# Shaping a nanobody against an I36 family peptidase inhibitor

How does a binder grip a surface made mostly of loops, with no charged side chains to pair with? This site, on a peptidase inhibitor family I36 protein from Streptosporangiales, offers mainly small or nonpolar residues, a few aromatic rings and polar groups, and the backbone itself.

Target sequence: MAVLAMTGLSGPATATTATAAAWECPGGYVCFYGSQNGVDKICQTAVSGAFTCNGVRSLFNNGFAAPGLDHVDLYGPSGYYFGCFHYGWAEGRYNVATGLSINIARVQWRGECPAAATEADSRLTQVS

Starting nanobody: EVQLVESGGGLVQAGGSLRLSCVASGINEPIIGEAWYRQPPGNERDWVATIRFYDTHYADSVKGRFTVSRDNAKNTLYLQMNSLEPEDTATYYCWDFNRKIWGQGTLVTVSS

Here is the predicted structure of the unmutated complex.
Amino acid sequence: MAVLAMTGLSGPATATTATAAAWECPGGYVCFYGSQNGVDKICQTAVSGAFTCNGVRSLFNNGFAAPGLDHVDLYGPSGYYFGCFHYGWAEGRYNVATGLSINIARVQWRGECPAAATEADSRLTQVS
Amino acid sequence: EVQLVESGGGLVQAGGSLRLSCVASGINEPIIGEAWYRQPPGNERDWVATIRFYDTHYADSVKGRFTVSRDNAKNTLYLQMNSLEPEDTATYYCWDFNRKIWGQGTLVTVSS
Repeated sequence: MAVLAMTGLSGPATATTATAAAWECPGGYVCFYGSQNGVDKICQTAVSGAFTCNGVRSLFNNGFAAPGLDHVDLYGPSGYYFGCFHYGWAEGRYNVATGLSINIARVQWRGECPAAATEADSRLTQVS
Repeated sequence: EVQLVESGGGLVQAGGSLRLSCVASGINEPIIGEAWYRQPPGNERDWVATIRFYDTHYADSVKGRFTVSRDNAKNTLYLQMNSLEPEDTATYYCWDFNRKIWGQGTLVTVSS
């Protein structure tokens, strides 16, 4: 089934080539987007460690249900802790508050989020 | 088609060591995360250890005795089992989280 390939549409204001569906993220990755609601993927990673992703307006942890290594801690450039983020479609999608963006500088895959770390930064809200 | 094949099981005395292997074949995308599970006779399948690249996590019952590792060049997952106890007797399975497939299992019997 061809999900995303649309080319050569005719008529005024026609859609261009197919773009990725909202929240596109390979299994096992956390993905970061330049617009709210999983639009405009700009970065992704499946490993812990330093990495650079600026201008994040939404994110999706599409990690596997992997005991001990399915949630992510996210950190900013100065070591600012954004919190611990759940995985999967139902709980793993988050928006940054309208008009704001965040920069991510480190990702750490981990187990279950402690209650105090879940949504620790008020700029981020889980999408329902 | 991706297949996982476990090997290295056998009979070992308590206190002994054993190394299990899980060879993945048919790989066309990177393996991101794998795990070992075990099913003791007459019981449910229990999680043992997870590996994601270099990060590892272990069930409390095996911490300090078992080590999971991976050789990416050979697409082989390992489980080094030391200080084995009769309670470690089980069929051991490898699991690929992304592809959601099991291997066929390898039997480990630990005698007292």

All structures and binding effects described here are computed predictions, not laboratory measurements. Numbering runs sequentially along each chain rather than following an antibody scheme. Each step changes the binder, beginning from the running best.

## Step 1: I51Q and R52V

Together, I51Q and R52V in CDR2 render the binder less potent in predicted binding. R52 hydrogen-bonds to the backbone of target G28, A46 and L69 and lies against L69 and W109. Valine offers only nonpolar contact with target F64 and L69, while Q51 gives up a marginal touch on L69.

Binder T50 also loses its bond to target P67, although binder D55 gains one to the backbone of target S48. The lost arginine bonds are a plausible cost, but the changes are not separated.

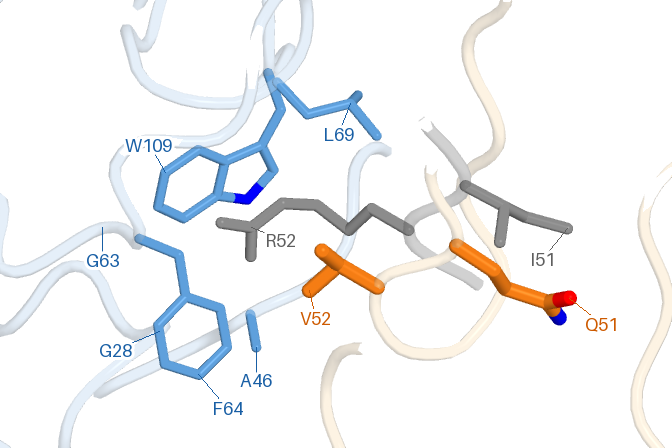
R52V and I51Q near target G28, A46, F64, L69 and W109, with old side chains gray, new ones orange and target residues blue. In every panel, a dashed line is a polar contact in that particular model; the text goes by what most predictions agree on, which may be fewer bonds.

## Step 2: G33D and D55F

The G33D and D55F variant is predicted to engage the target far less strongly than the running best does. Binder G33, in CDR1, has no stable contact, whereas D55, in CDR2, hydrogen-bonds to target S48 and rests against L69. The variant cannot be placed reliably. Phenylalanine cannot supply that bond, but either change could be responsible.

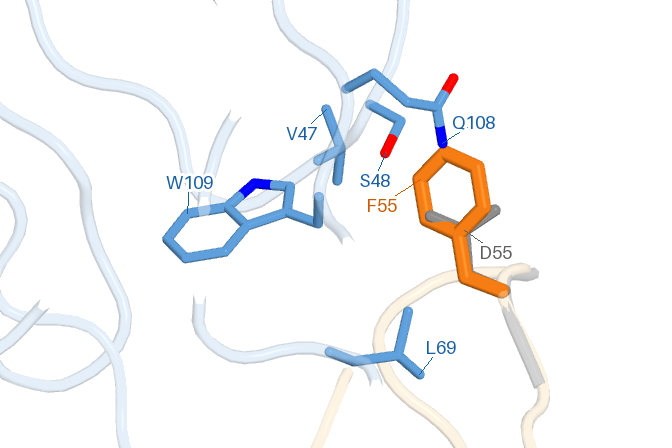
D55F overlaid on the earlier pose, beside target V47, S48, L69, Q108 and W109.

## Step 3: F53G and N98G

Benchmarked against the running best, the F53G and N98G variant ranks higher for predicted binding, and both changes carry forward. F53 in CDR2 leans on target A46 and V47, and N98 in CDR3 on target F64. The glycines only graze V47 and F64, yet binder I32 gains contact with target G28 and A46. Removing bulk may let CDR1 settle closer.

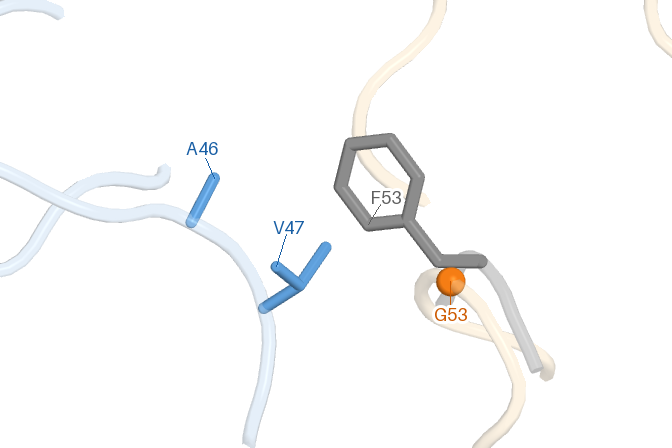
F53G beside target A46 and V47.

## Step 4: T50W and R52Y

T50W with R52Y renders the binder far less potent in modelled binding. T50, in CDR2, hydrogen-bonds to the backbone of target P67 and touches L69, close to the backbone bonds of binder R52. With both replaced, no dependable complex emerges. The large rings probably cannot reproduce this polar fit.

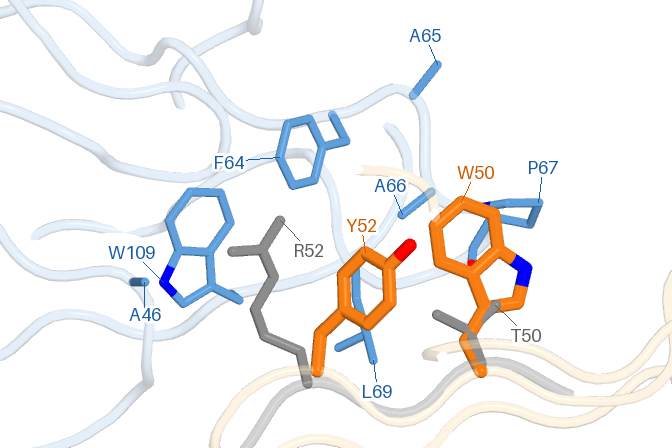
T50W and R52Y overlaid on the earlier pose, near target A46, F64, P67, L69 and W109.

## Step 5: F97L

The F97L variant is expected to engage the target less strongly than the running best does. F97, in CDR3, lies along target F64, A65, A66 and P67. Leucine keeps only F64 and A66, suggesting that hydrophobicity is not enough and that the ring's shape matters.

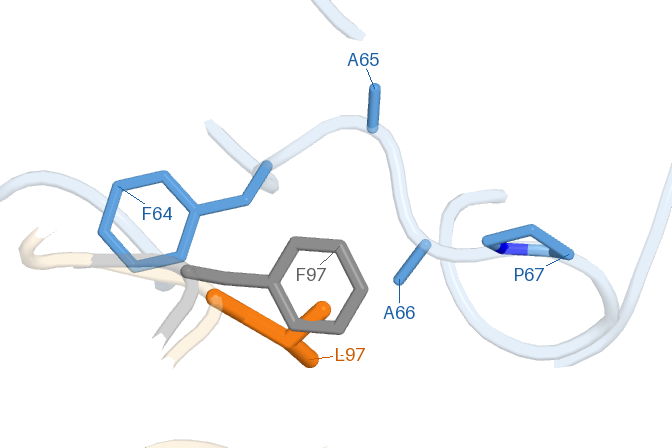
F97L beside target F64, A65, A66 and P67.

## Step 6: T50Y

Against the running best, T50Y ranks far lower for predicted binding. Threonine bonds to the backbone of target P67, while the tyrosine variant has no trustworthy placement. Both carry a hydroxyl, but tyrosine holds it much farther out, on a ring that probably lacks room here.

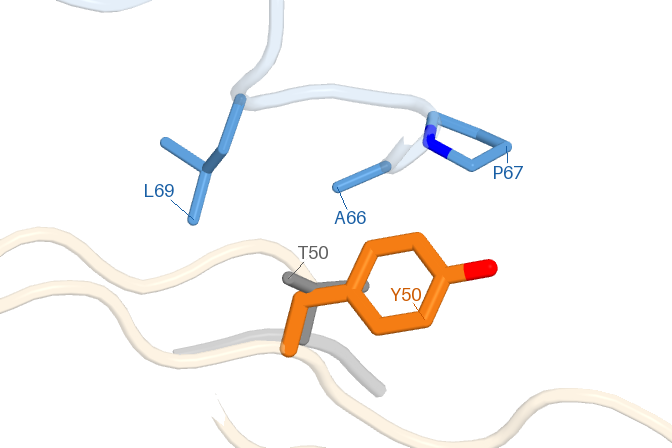
T50Y beside target A66, P67 and L69.

## Step 7: D55T

D55T leaves the binder far less potent in computed binding. Aspartate meets target S48 and L69, but the variant's position is too uncertain to assign contacts. Threonine is neutral and branched, so it may be a poor substitute for a carboxylate as a hydrogen-bond acceptor.

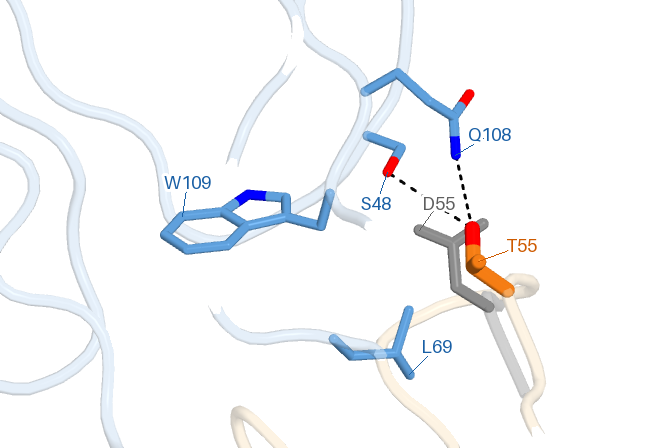
D55T beside target S48, L69, Q108 and W109.

## Step 8: R52S

The R52S variant is predicted to engage the target far less strongly than the running best does. No reliable binding geometry remains. This single change shows the importance of arginine, probably because its long chain and guanidinium group reach backbone carbonyls of target G28, A46 and L69 that serine cannot span.

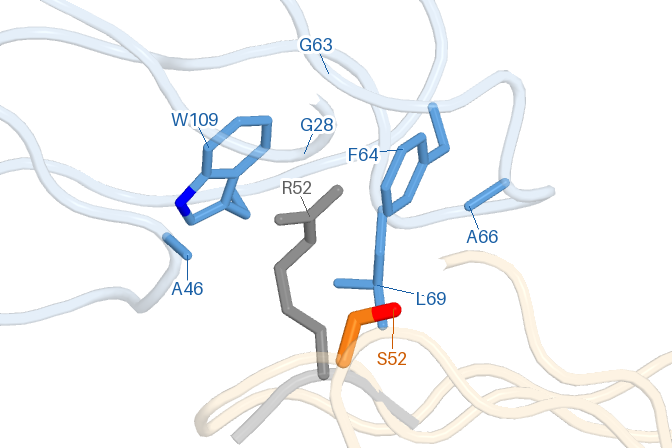
R52S overlaid on the earlier pose, near target G28, A46, F64, L69 and W109.

## Step 9: I51L and D55E

Compared with the running best, the I51L and D55E variant ranks lower for modelled binding. Binder position 51 loses its faint contact with target L69. E55 keeps the contacts with target S48 and L69 and adds a hydrogen bond to Q108, so the contacts do not readily explain the decline. Glutamate's extra flexibility may carry a cost, as may the change at 51.

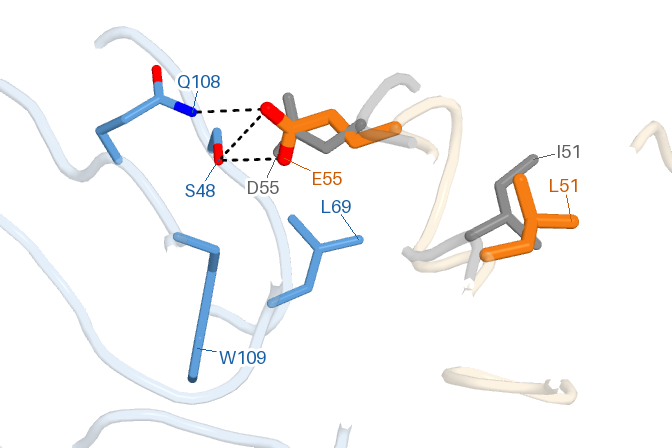
D55E and I51L near target S48, L69, Q108 and W109.

## Step 10: D55F and F97Y

D55F with F97Y makes the binder far less potent in predicted binding. The original residues hold target S48, L69 and the stretch from F64 to P67, but the variant finds no convincing position. Losing the carboxylate fits the earlier results at 55, while the effect of the new hydroxyl at 97 remains unknown.

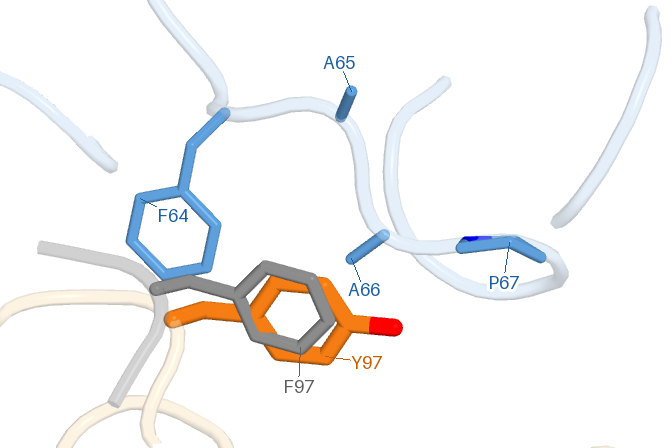
F97Y beside target F64, A65, A66 and P67.

## Step 11: D55S

The D55S variant is computed to engage the target far less strongly than the running best does. Serine still touches target L69, but the hydrogen bond to S48 disappears. Aspartate's value therefore seems to lie in its polar group more than in simply filling space.

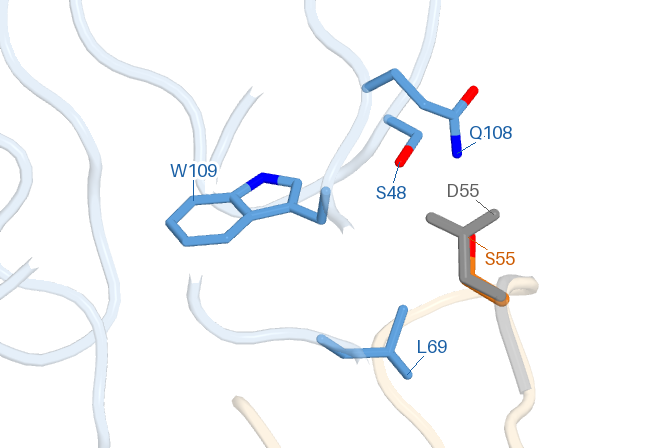
D55S beside target S48, L69, Q108 and W109.

## Step 12: T50L and G98S

Benchmarked against the running best, the T50L and G98S variant ranks lower for predicted binding. L50 contacts target A66, P67 and L69 but lacks threonine's backbone bond, and binder F97 loses target A65 and P67. S98, like glycine, only brushes target F64. Added nonpolar contact apparently fails to repay these losses, though neither change is tested alone.

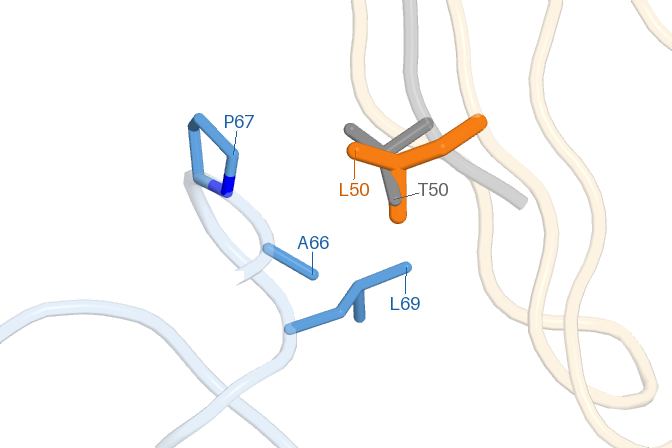
T50L beside target A66, P67 and L69.

## Step 13: T50S

T50S renders the binder less potent in modelled binding. Serine preserves the bond to the backbone of target P67 but loses L69, and binder F97 again slips from target A65 and P67. Threonine appears to do two jobs, bonding through its hydroxyl while its methyl group steadies the local fit.

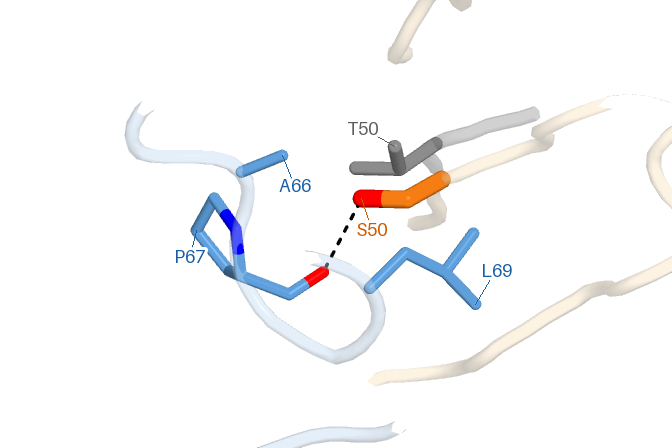
T50S beside target A66, P67 and L69.

## Step 14: H57S

The H57S variant is predicted to engage the target more strongly than the running best does, and the change is kept. At this CDR2 position, both histidine and serine lie against target G68 and L69, so the contacts leave the gain unexplained. A smaller side chain may sit more comfortably against the loop.

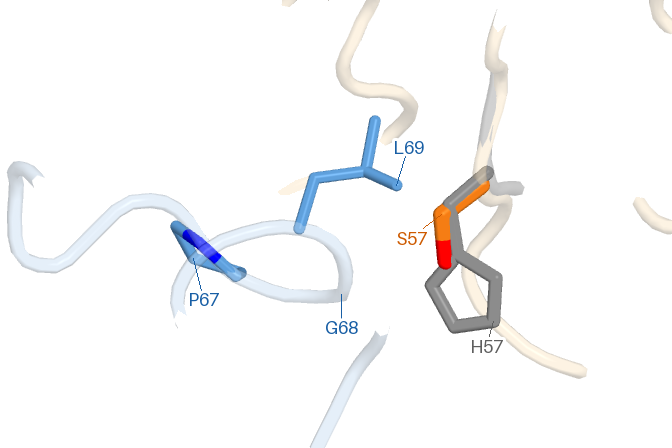
H57S beside target P67, G68 and L69.

## Step 15: I51L and S57Q

Set against the running best, the I51L and S57Q variant ranks far lower for computed binding. L51 still skims target L69, and Q57 still meets target G68 and L69. However, binder D55 loses a hydrogen bond to target Q108 that the running best makes. Either change may displace CDR2 enough to disturb this neighbour.

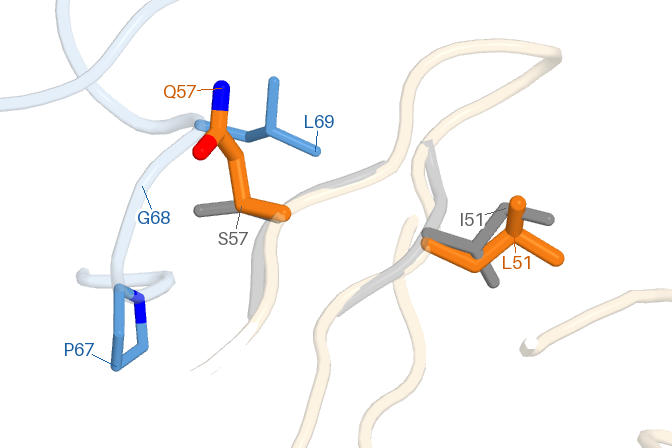
S57Q and I51L near target P67, G68 and L69.

## Step 16: F97W

F97W makes the binder less potent in predicted binding. Tryptophan covers the same target stretch, F64 to P67, but binder R52 loses its nonpolar contact with target L69. The larger ring may shift the interface without reaching any new partner.

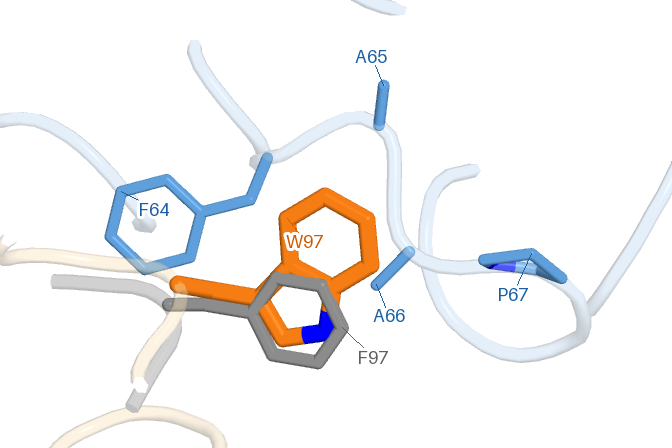
F97W beside target F64, A65, A66 and P67.

## Step 17: G98Q

The G98Q variant is expected to engage the target about as strongly as the running best does, so glycine stays. Glutamine turns a glancing touch on target F64 into fuller contact. Any benefit may be offset by the cost of ordering a flexible side chain.

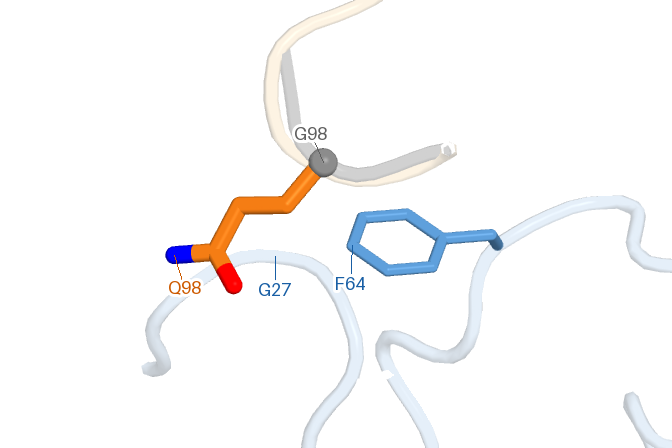
G98Q beside target G27 and F64.

## Step 18: F97L

Against the running best, which now carries S57, F97L ranks lower for predicted binding. As in step 5, leucine retains target F64 and A66 but gives up A65 and P67. The preference for phenylalanine thus holds in both backgrounds.

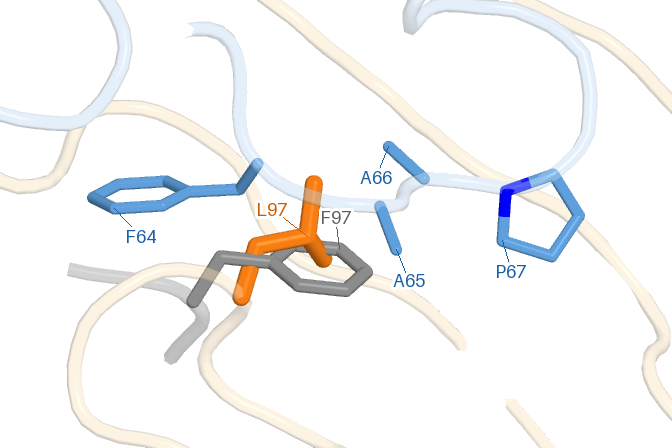
F97L beside target F64, A65, A66 and P67.

## Step 19: G33A

G33A renders the binder more potent in predicted binding and is kept. Glycine has no lasting target contact, whereas alanine lightly touches target F64. So faint a contact may not be the whole explanation, since alanine could also restrain the CDR1 backbone.

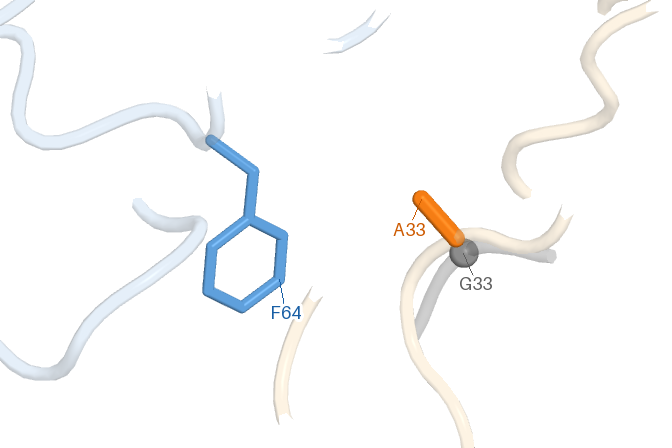
G33A beside target F64.

## What this target wants from a binder

The overall best design carries G33A, F53G, H57S and N98G. It ranks far above the starting nanobody for predicted binding, and its interface is modelled with confidence.

Final sequence: EVQLVESGGGLVQAGGSLRLSCVASGINEPIIAEAWYRQPPGNERDWVATIRGYDTSYADSVKGRFTVSRDNAKNTLYLQMNSLEPEDTATYYCWDFGRKIWGQGTLVTVSS

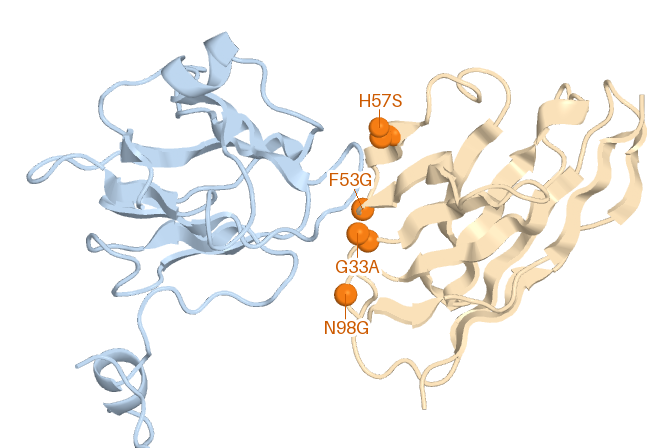
The whole final complex, with the target pale blue, the binder pale orange and side chains that differ from the start as orange spheres.

The predictions favor a precise polar core in the binder's CDR2. Arginine at 52 bonds to the backbone of target G28, A46 and L69. Threonine at 50 bonds to the backbone of target P67 while touching L69, and aspartate at 55 bonds to target S48 and Q108.

Nonpolar contacts surround that core. Phenylalanine at 97 suits the target's F64 to P67 loop better than leucine or tryptophan does. Binder I32 meets target G28, Y29 and F64, and framework W47 meets target P67, although neither binder position is varied.

Elsewhere, the predictions favor small residues: alanine at 33, serine at 57, and glycines at 53 and 98, which are introduced together, with 98 also tolerating glutamine. They argue against bulk at 50, replacing the arginine at 52, and removing the carboxylate at 55. Added contact alone is no assurance of stronger predicted binding.